Side-chain replacements in a minibinder against Smoothelin-like protein 2

The target was Smoothelin-like protein 2 from Percomorphaceae, possibly a single domain of it.

Target sequence: MYEKNIEIQNFSSSWSDGMAFCALVHSFFPIEFDYTSLLPANRKQNFELAFGTAELKAGCDRLIEVDDMMIMGRKPDPMCVFTYVQSLYNHLRKFE

Starting binder sequence: PSAEDMARVQEYLNDIQEALENEDQDAFEETMEELIEFMIEAGMSEEAIQMMRNRYKILLKIVANHRDFDEALNILELYMEYMQ

Predicted starting complex, target first:
């Protein structure tokens, strides 16, 4: 299916600096951290913040570890990212 | 990778799919590890091998920690769809 294929390929480079993960998590927990102070260059810090906040506040297991994101670099596997983002949203949506 | 190598990969993925359908975690783990070993022996790229390792880690967490074979199967089928 072409629509799904296109959607999944979007889950690579734009998620590689952790800012999109932070934005997703921050949208459900806006008082847990200051999104406007985050820097794209602080990739590891951004991943730690997003994954940790989602785990602590929403009970979402880390399907991808921070170190895995660091190793995958600027073009992470879009299938892995898509899978984890779906899990994140499913847990986070309980707090809408 | 050759057409023969990719056909062998597909056979492994079919066997992994069957393991998940049978809710057989041991077979799932064994077959995934055999697939990765095959990819190494076949000389596939480091990127392809690491991609499969990362996908395995996710599926294993879903199977072992969440005990959700149906979700793991759905995800595997999505992965197989995008390999085409």
């Amino acid at each position: 299916m072409y629509e799904k294929n296109i959607e999944i390929q979007n889950f690579s480079s734009s998620w590689s600096d952790g800012m999109a993960f932070c934005a997703l998590v921050h949208s459900f927990f806006p008082i847990e951290f200051d999104y406007t102070s985050l820097l794209p260059a602080n990739r590891k810090q951004n991943f730690e913040l997003a994954f940790g906040t989602a785990e602590l506040k929403a009970g979402c297991d880390r399907l991808i570890e921070v170190d895995d994101m660091m190793i995958m670099g600027r073009k992470p596997d879009p299938m892995c990212v898509f899978t984890y983002v779906q899990s994140l949203y499913n847990h986070l949506r309980k707090f809408e | 990778p050759s057409a023969e190598d990719m056909a062998r990969v597909q056979e492994y993925l079919n066997d992994i799919q069957e393991a998940l359908e049978n809710e057989d975690q041991d077979a799932f783990e064994e077959t995934m590890e055999e697939l990765i070993e095959f990819m190494i022996e076949a000389g596939m790229s480091e990127e392809a091998i690491q991609m499969m390792r990362n996908r395995y880690k996710i599926l294993l967490k879903i199977v072992a920690n969440h005990r959700d074979f149906d979700e793991a199967l759905n995800i595997l089928e999505l992965y197989m769809e995008y390999m085409q």

All structures and binding outcomes here were computed, and none was tested by experiment.

The binder was first modified through R55N, and its predicted affinity fell sharply. R55, in the binder's third helix, had formed a salt bridge with D77 in a target loop and rested against the target's M79. The short, neutral asparagine did neither and only grazed the target's C80, suggesting that charge, reach or both mattered. The starting sequence remained the working design, the best so far and the basis for each new variant.

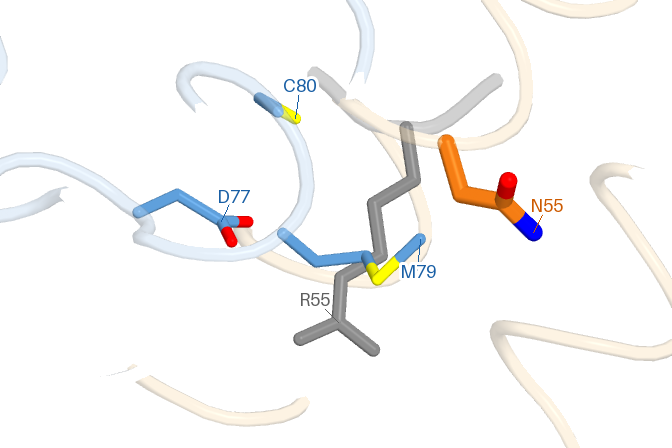
R55N beside the target's D77, M79 and C80, with the old side chain in gray, the new one in orange and target residues in blue. These views use one predicted model apiece and draw its polar contacts as dashes; the text follows the consensus of the predictions, so the two can differ.

R55E: a much worse binder in the prediction. Glutamate still reached the target's M79, but it put a negative charge where D77 had had a positive partner. A new hydrogen bond from the binder's N54 to D77 did not compensate, so the salt bridge looked like the important loss.

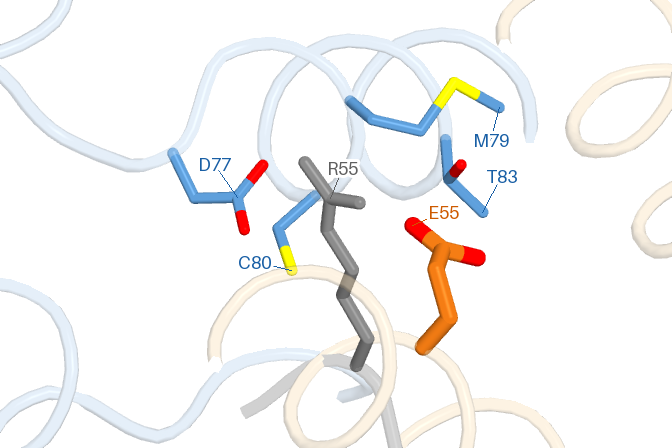
R55E with the target's D77, M79, C80 and T83.

Were the binder to take on I58F, the expected result would be a large loss of binding. I58, also in the third helix, had nestled against the target's L63 and C80. With phenylalanine, the binder could not be placed reliably on the target. Perhaps the rigid ring was too bulky for that space.

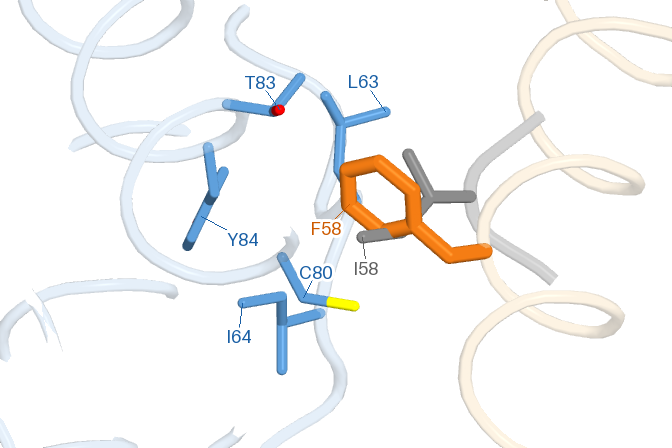
I58F with the target's L63, I64, C80, T83 and Y84.

According to the prediction, the H66W + Y79N variant bound far worse than the working design. Tryptophan kept the histidine's hydrogen bond to the target's D61 and added packing against D61 and L63. In the binder's fourth helix, asparagine still touched the target's M79 but lost the tyrosine's hydrogen bond to T83. These modest changes did not readily explain so large a drop, and neither replacement could be singled out.

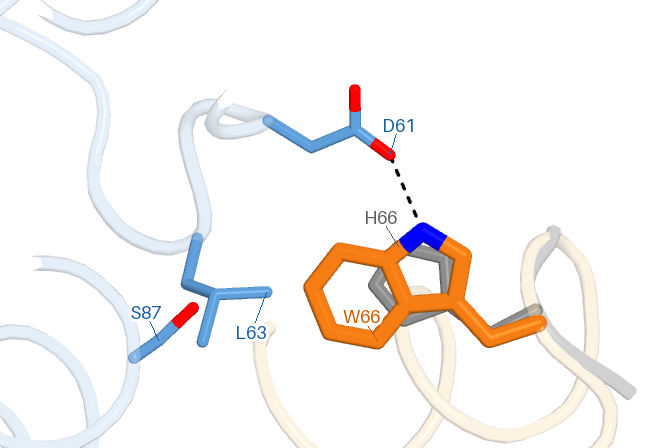
H66W with the target's D61, L63 and S87.

With I75Y, the binder's predicted affinity held about steady. I75, in the fourth helix, had leaned on the target's T83, and the larger tyrosine reached F82 as well. The site apparently had room for a ring, but the extra contact brought no clear benefit, and isoleucine was retained.

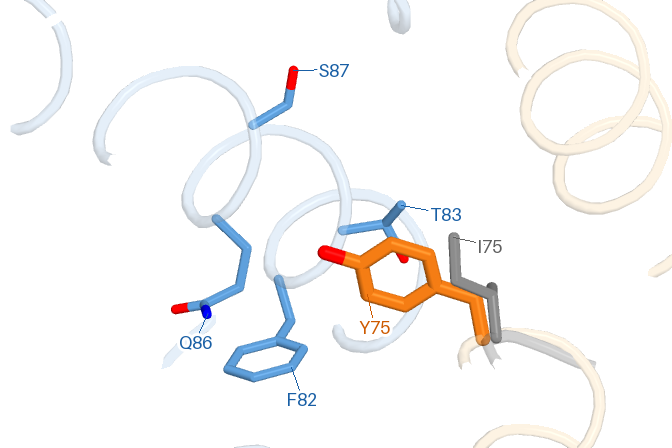
I75Y with the target's F82, T83, Q86 and S87.

M51H: a better binder, as modelled. Histidine lay against the target's D77 from the third helix, just as methionine had, while the binder's R55 gained contact with the target's C80. A polar ring may have been a better neighbor for the aspartate, although the contacts alone did not establish why. M51H entered the working design.

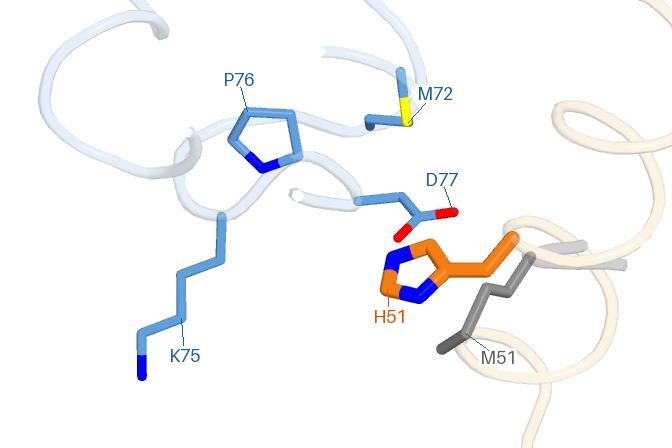
M51H with the target's M72, K75, P76 and D77.

Were R55Y + K61W introduced, binding would be predicted to weaken greatly. The binder's K61 had gripped a target loop, hydrogen bonding to the backbone of R62, lying along L63 and forming a salt bridge with E65. The variant exchanged both this lysine and the arginine facing D77 for uncharged rings, and no dependable bound structure emerged. Lost charge and added bulk were both plausible causes.

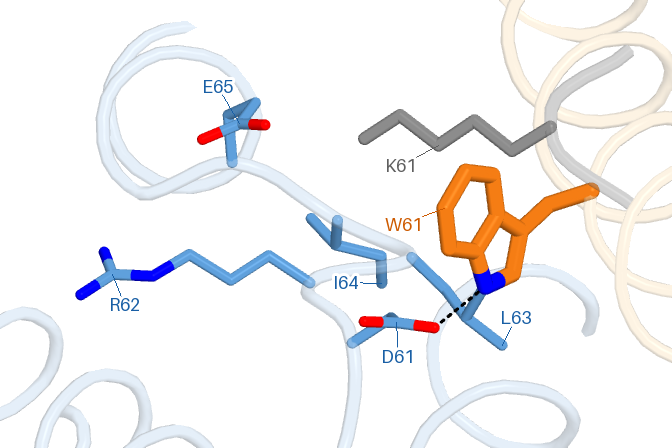
K61W with the target's D61, R62, L63, I64 and E65.

The R55I + I62V variant was computed to bind far worse than the working design. Isoleucine kept contact with the target's M79 but gave up C80 and the salt bridge to D77. Valine at binder position 62 only brushed the target's L63, as its predecessor had. The binder's H51 and N54 gained hydrogen bonds to D77, while its Y79 lost the one to the target's T83. Neutral partners again seemed a poor substitute for a positive charge, though I62V may have contributed.

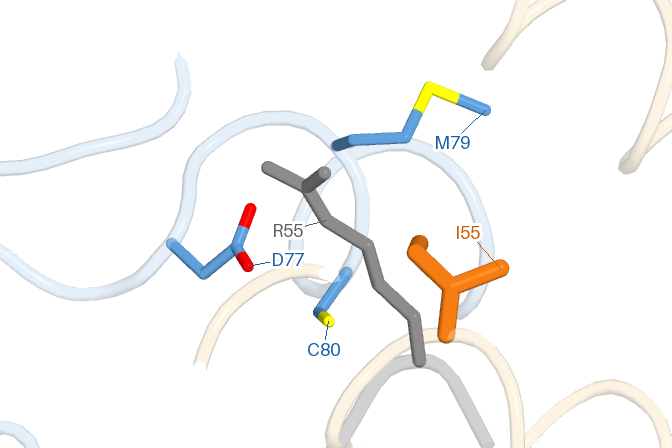
R55I with the target's D77, M79 and C80.

Through I58E + K61I, the binder's modelled affinity fell steeply. Glutamate lay against the target's L63, C80 and T83, bringing a charge into a largely nonpolar patch, where shedding water would be costly. Isoleucine at 61 kept the L63 contact but lost the bonds to the target's R62 backbone and E65. The binder's Y79 also lost its hydrogen bond. Either replacement could have done the damage.

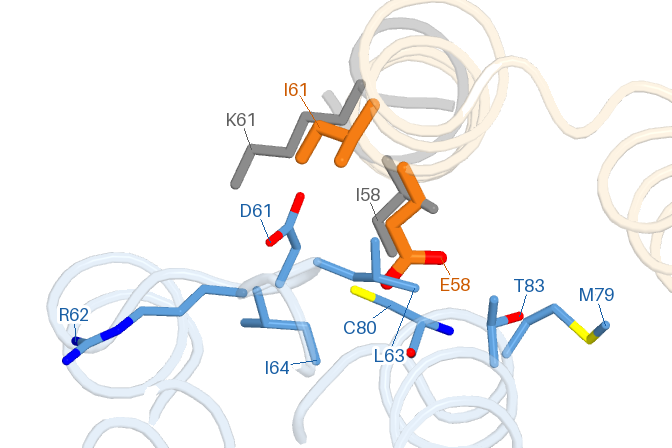
I58E + K61I with the target's D61, R62, L63, I64, M79, C80 and T83.

Y82H: no real change in predicted binding. The binder's Y82, near the end of the fourth helix, had touched the target's N5, I8, Q9 and M79 and hydrogen bonded to Q9. Histidine let go of Q9, picked up K4 and kept the rest. The hydrogen bond therefore appeared dispensable, but the replacement was not adopted.

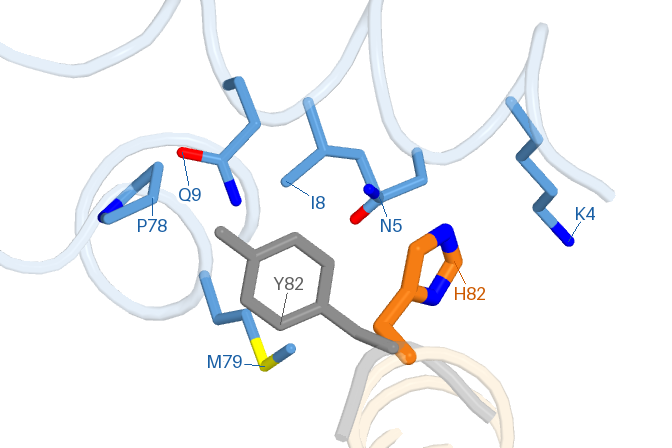
Y82H with the target's K4, N5, I8, Q9, P78 and M79.

If the binder took on Y79A + Y82V, a loss of binding would be expected. Alanine still met the target's M79 but could not hydrogen bond to T83, and valine was left at the fringe of I8 and Q9, away from M79. Shrinking both side chains probably left this surface too thinly covered, despite new contacts from the third helix to the target's L63 and I64.

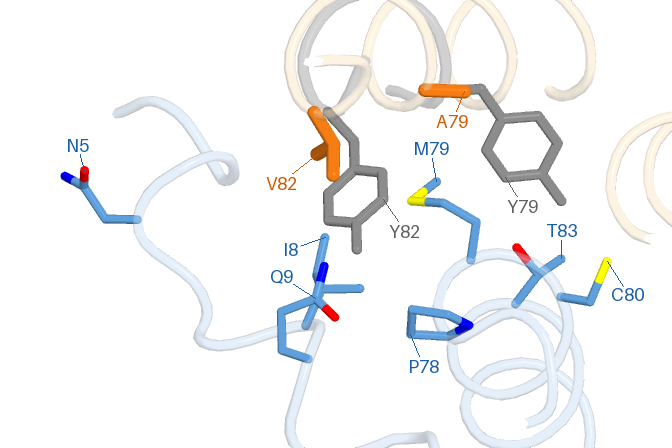
Y79A + Y82V with the target's N5, I8, Q9, P78, M79, C80 and T83.

By the prediction, the R55K + Y82E variant bound better than the working design. Lysine preserved the salt bridge to the target's D77 and the packing on M79 and C80. Glutamate touched less of the target than tyrosine had but still met I8 and M79, presumably through its carbon stem. Elsewhere, the binder's N54 reached the target's M72, and the binder's M83 reached the target's M79. The gain could not be assigned to either replacement alone, and both joined M51H in the working design.

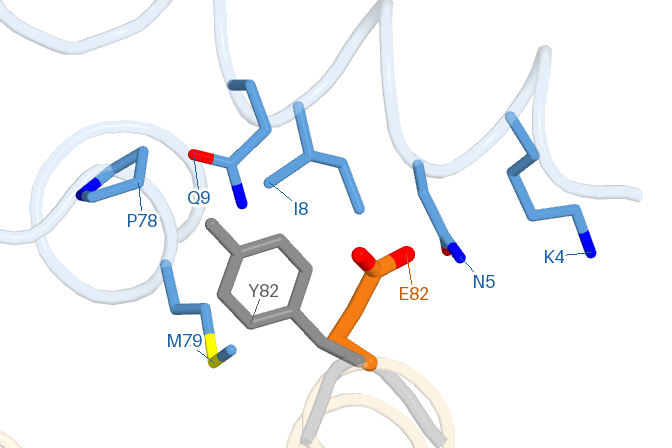
Y82E with the target's K4, N5, I8, Q9, P78 and M79.

When the binder was modified through K55E + K61Y, its predicted affinity dropped sharply. The variant removed the positive partners of the target's D77 and E65 together, and its position on the target became uncertain. Glutamate at 55 had already fared badly alone, so the tyrosine's share could not be judged.

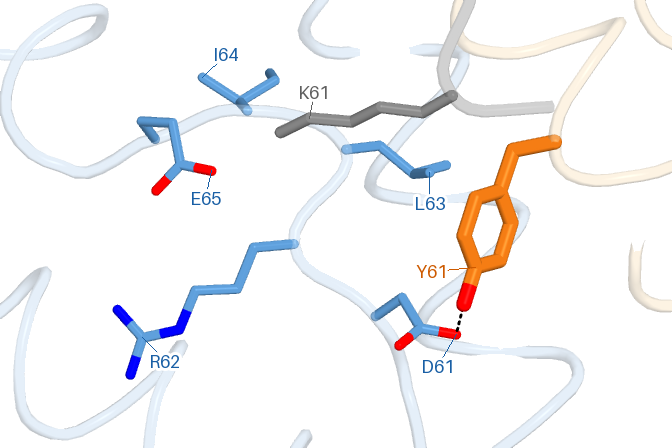
K61Y with the target's D61, R62, L63, I64 and E65.

N65K: essentially unchanged binding in the model. The binder's N65, in the third helix, had made no lasting contact, whereas lysine reached the target's D61 and formed a salt bridge. A bridge exposed to water can cost about as much in lost hydration and flexibility as it returns, which may have applied here. Asparagine stayed.

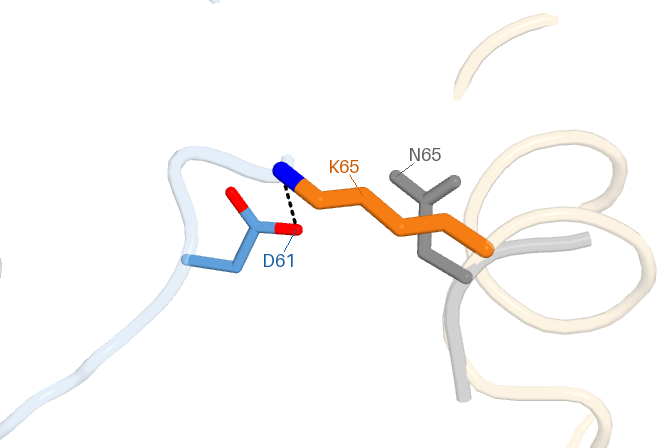
N65K with the target's D61.

Were the binder given H51K + I75L, the predicted result would be a heavy loss of binding. Lysine lay against the target's D77 without forming a salt bridge, and leucine kept the target's T83 while adding Y2. The losses appeared elsewhere: the binder's K55, E82 and M83 parted from the target's C80, I8 and M79, respectively. This suggested a shift in how the helices sat, though which replacement caused it was unclear.

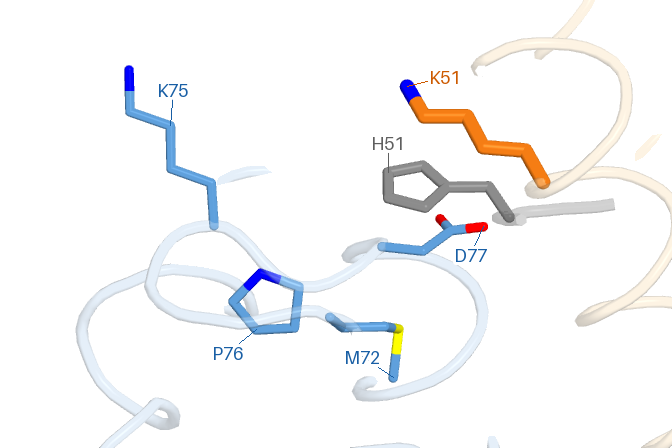
H51K with the target's M72, K75, P76 and D77.

According to the prediction, K57N + H66Y left the binder far weaker than the working design. K57, in the third helix, had formed a salt bridge with D68 on a target helix, and asparagine found no stable partner. Tyrosine at 66 kept the hydrogen bond to the target's D61 and also packed against it. The missing bridge was the more visible explanation, but a cost from the larger ring could not be excluded.

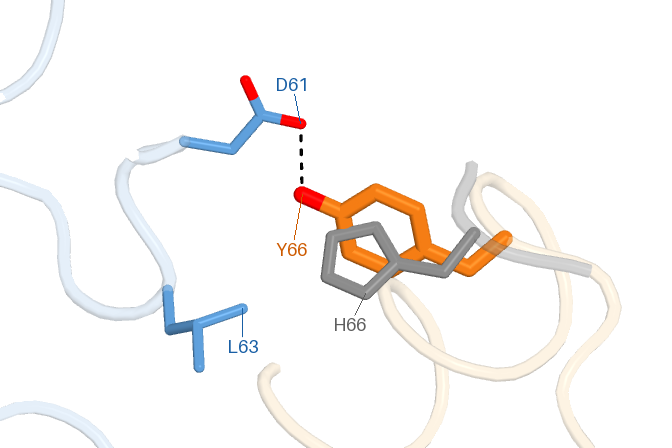
H66Y with the target's D61 and L63.

With Y79I, the binder's computed affinity held roughly steady. Isoleucine lost the hydrogen bond to the target's T83 and hardly reached M79, which the binder's L78 now touched. Some packing elsewhere loosened, and the binder's E82 came near the like-charged target D77. The contacts did not explain why this cost so little, but the tyrosine's hydrogen bond appeared inessential. The working design kept Y79.

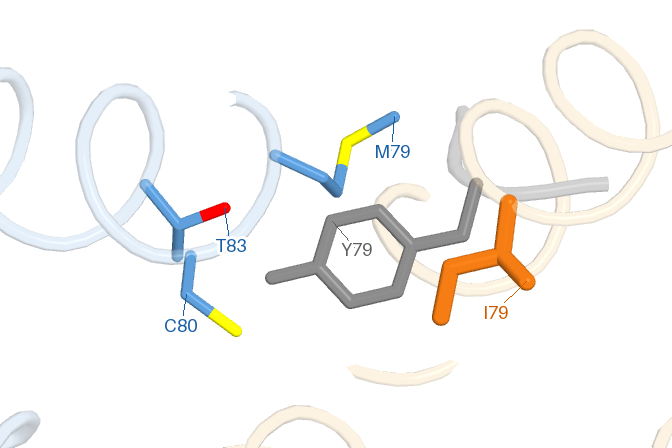
Y79I with the target's M79, C80 and T83.

The best design overall carried M51H + R55K + Y82E. It was predicted to bind far better than the starting binder, with a confidently modelled interface.

Final binder sequence: PSAEDMARVQEYLNDIQEALENEDQDAFEETMEELIEFMIEAGMSEEAIQHMRNKYKILLKIVANHRDFDEALNILELYMEEMQ

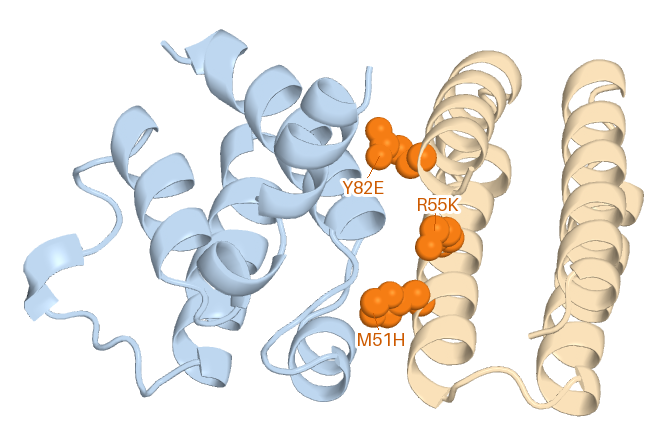
The whole final complex, with the target in pale blue, the binder in pale orange and the side chains that differ from the start as orange spheres.

For this target, the predictions favored a third helix that set long, positive side chains against acidic residues. The clearest case was lysine or arginine at binder position 55, facing the target's D77. The lysines at 57 and 61, facing D68 and E65, also looked worth keeping, though they were replaced only in pairs of changes. Among these charges, the predictions favored isoleucine at 58 against the target's L63 and C80, histidine at 51 beside D77, and the original histidine at 66, bonded to D61.

The fourth helix covered the target's I8, M79, F82 and T83 and was more tolerant. Binder position 75 accepted isoleucine or tyrosine, 79 tyrosine or isoleucine, and 82 tyrosine, histidine or, alongside K55, glutamate. The predictions argued against neutral or acidic residues at 55, phenylalanine at 58, and shrinking 79 and 82 together. They gave more tentative warnings about a charge at 58, larger rings at 66, and lysine at 51 combined with leucine at 75. An added contact, even a salt bridge, was not by itself enough to improve predicted binding.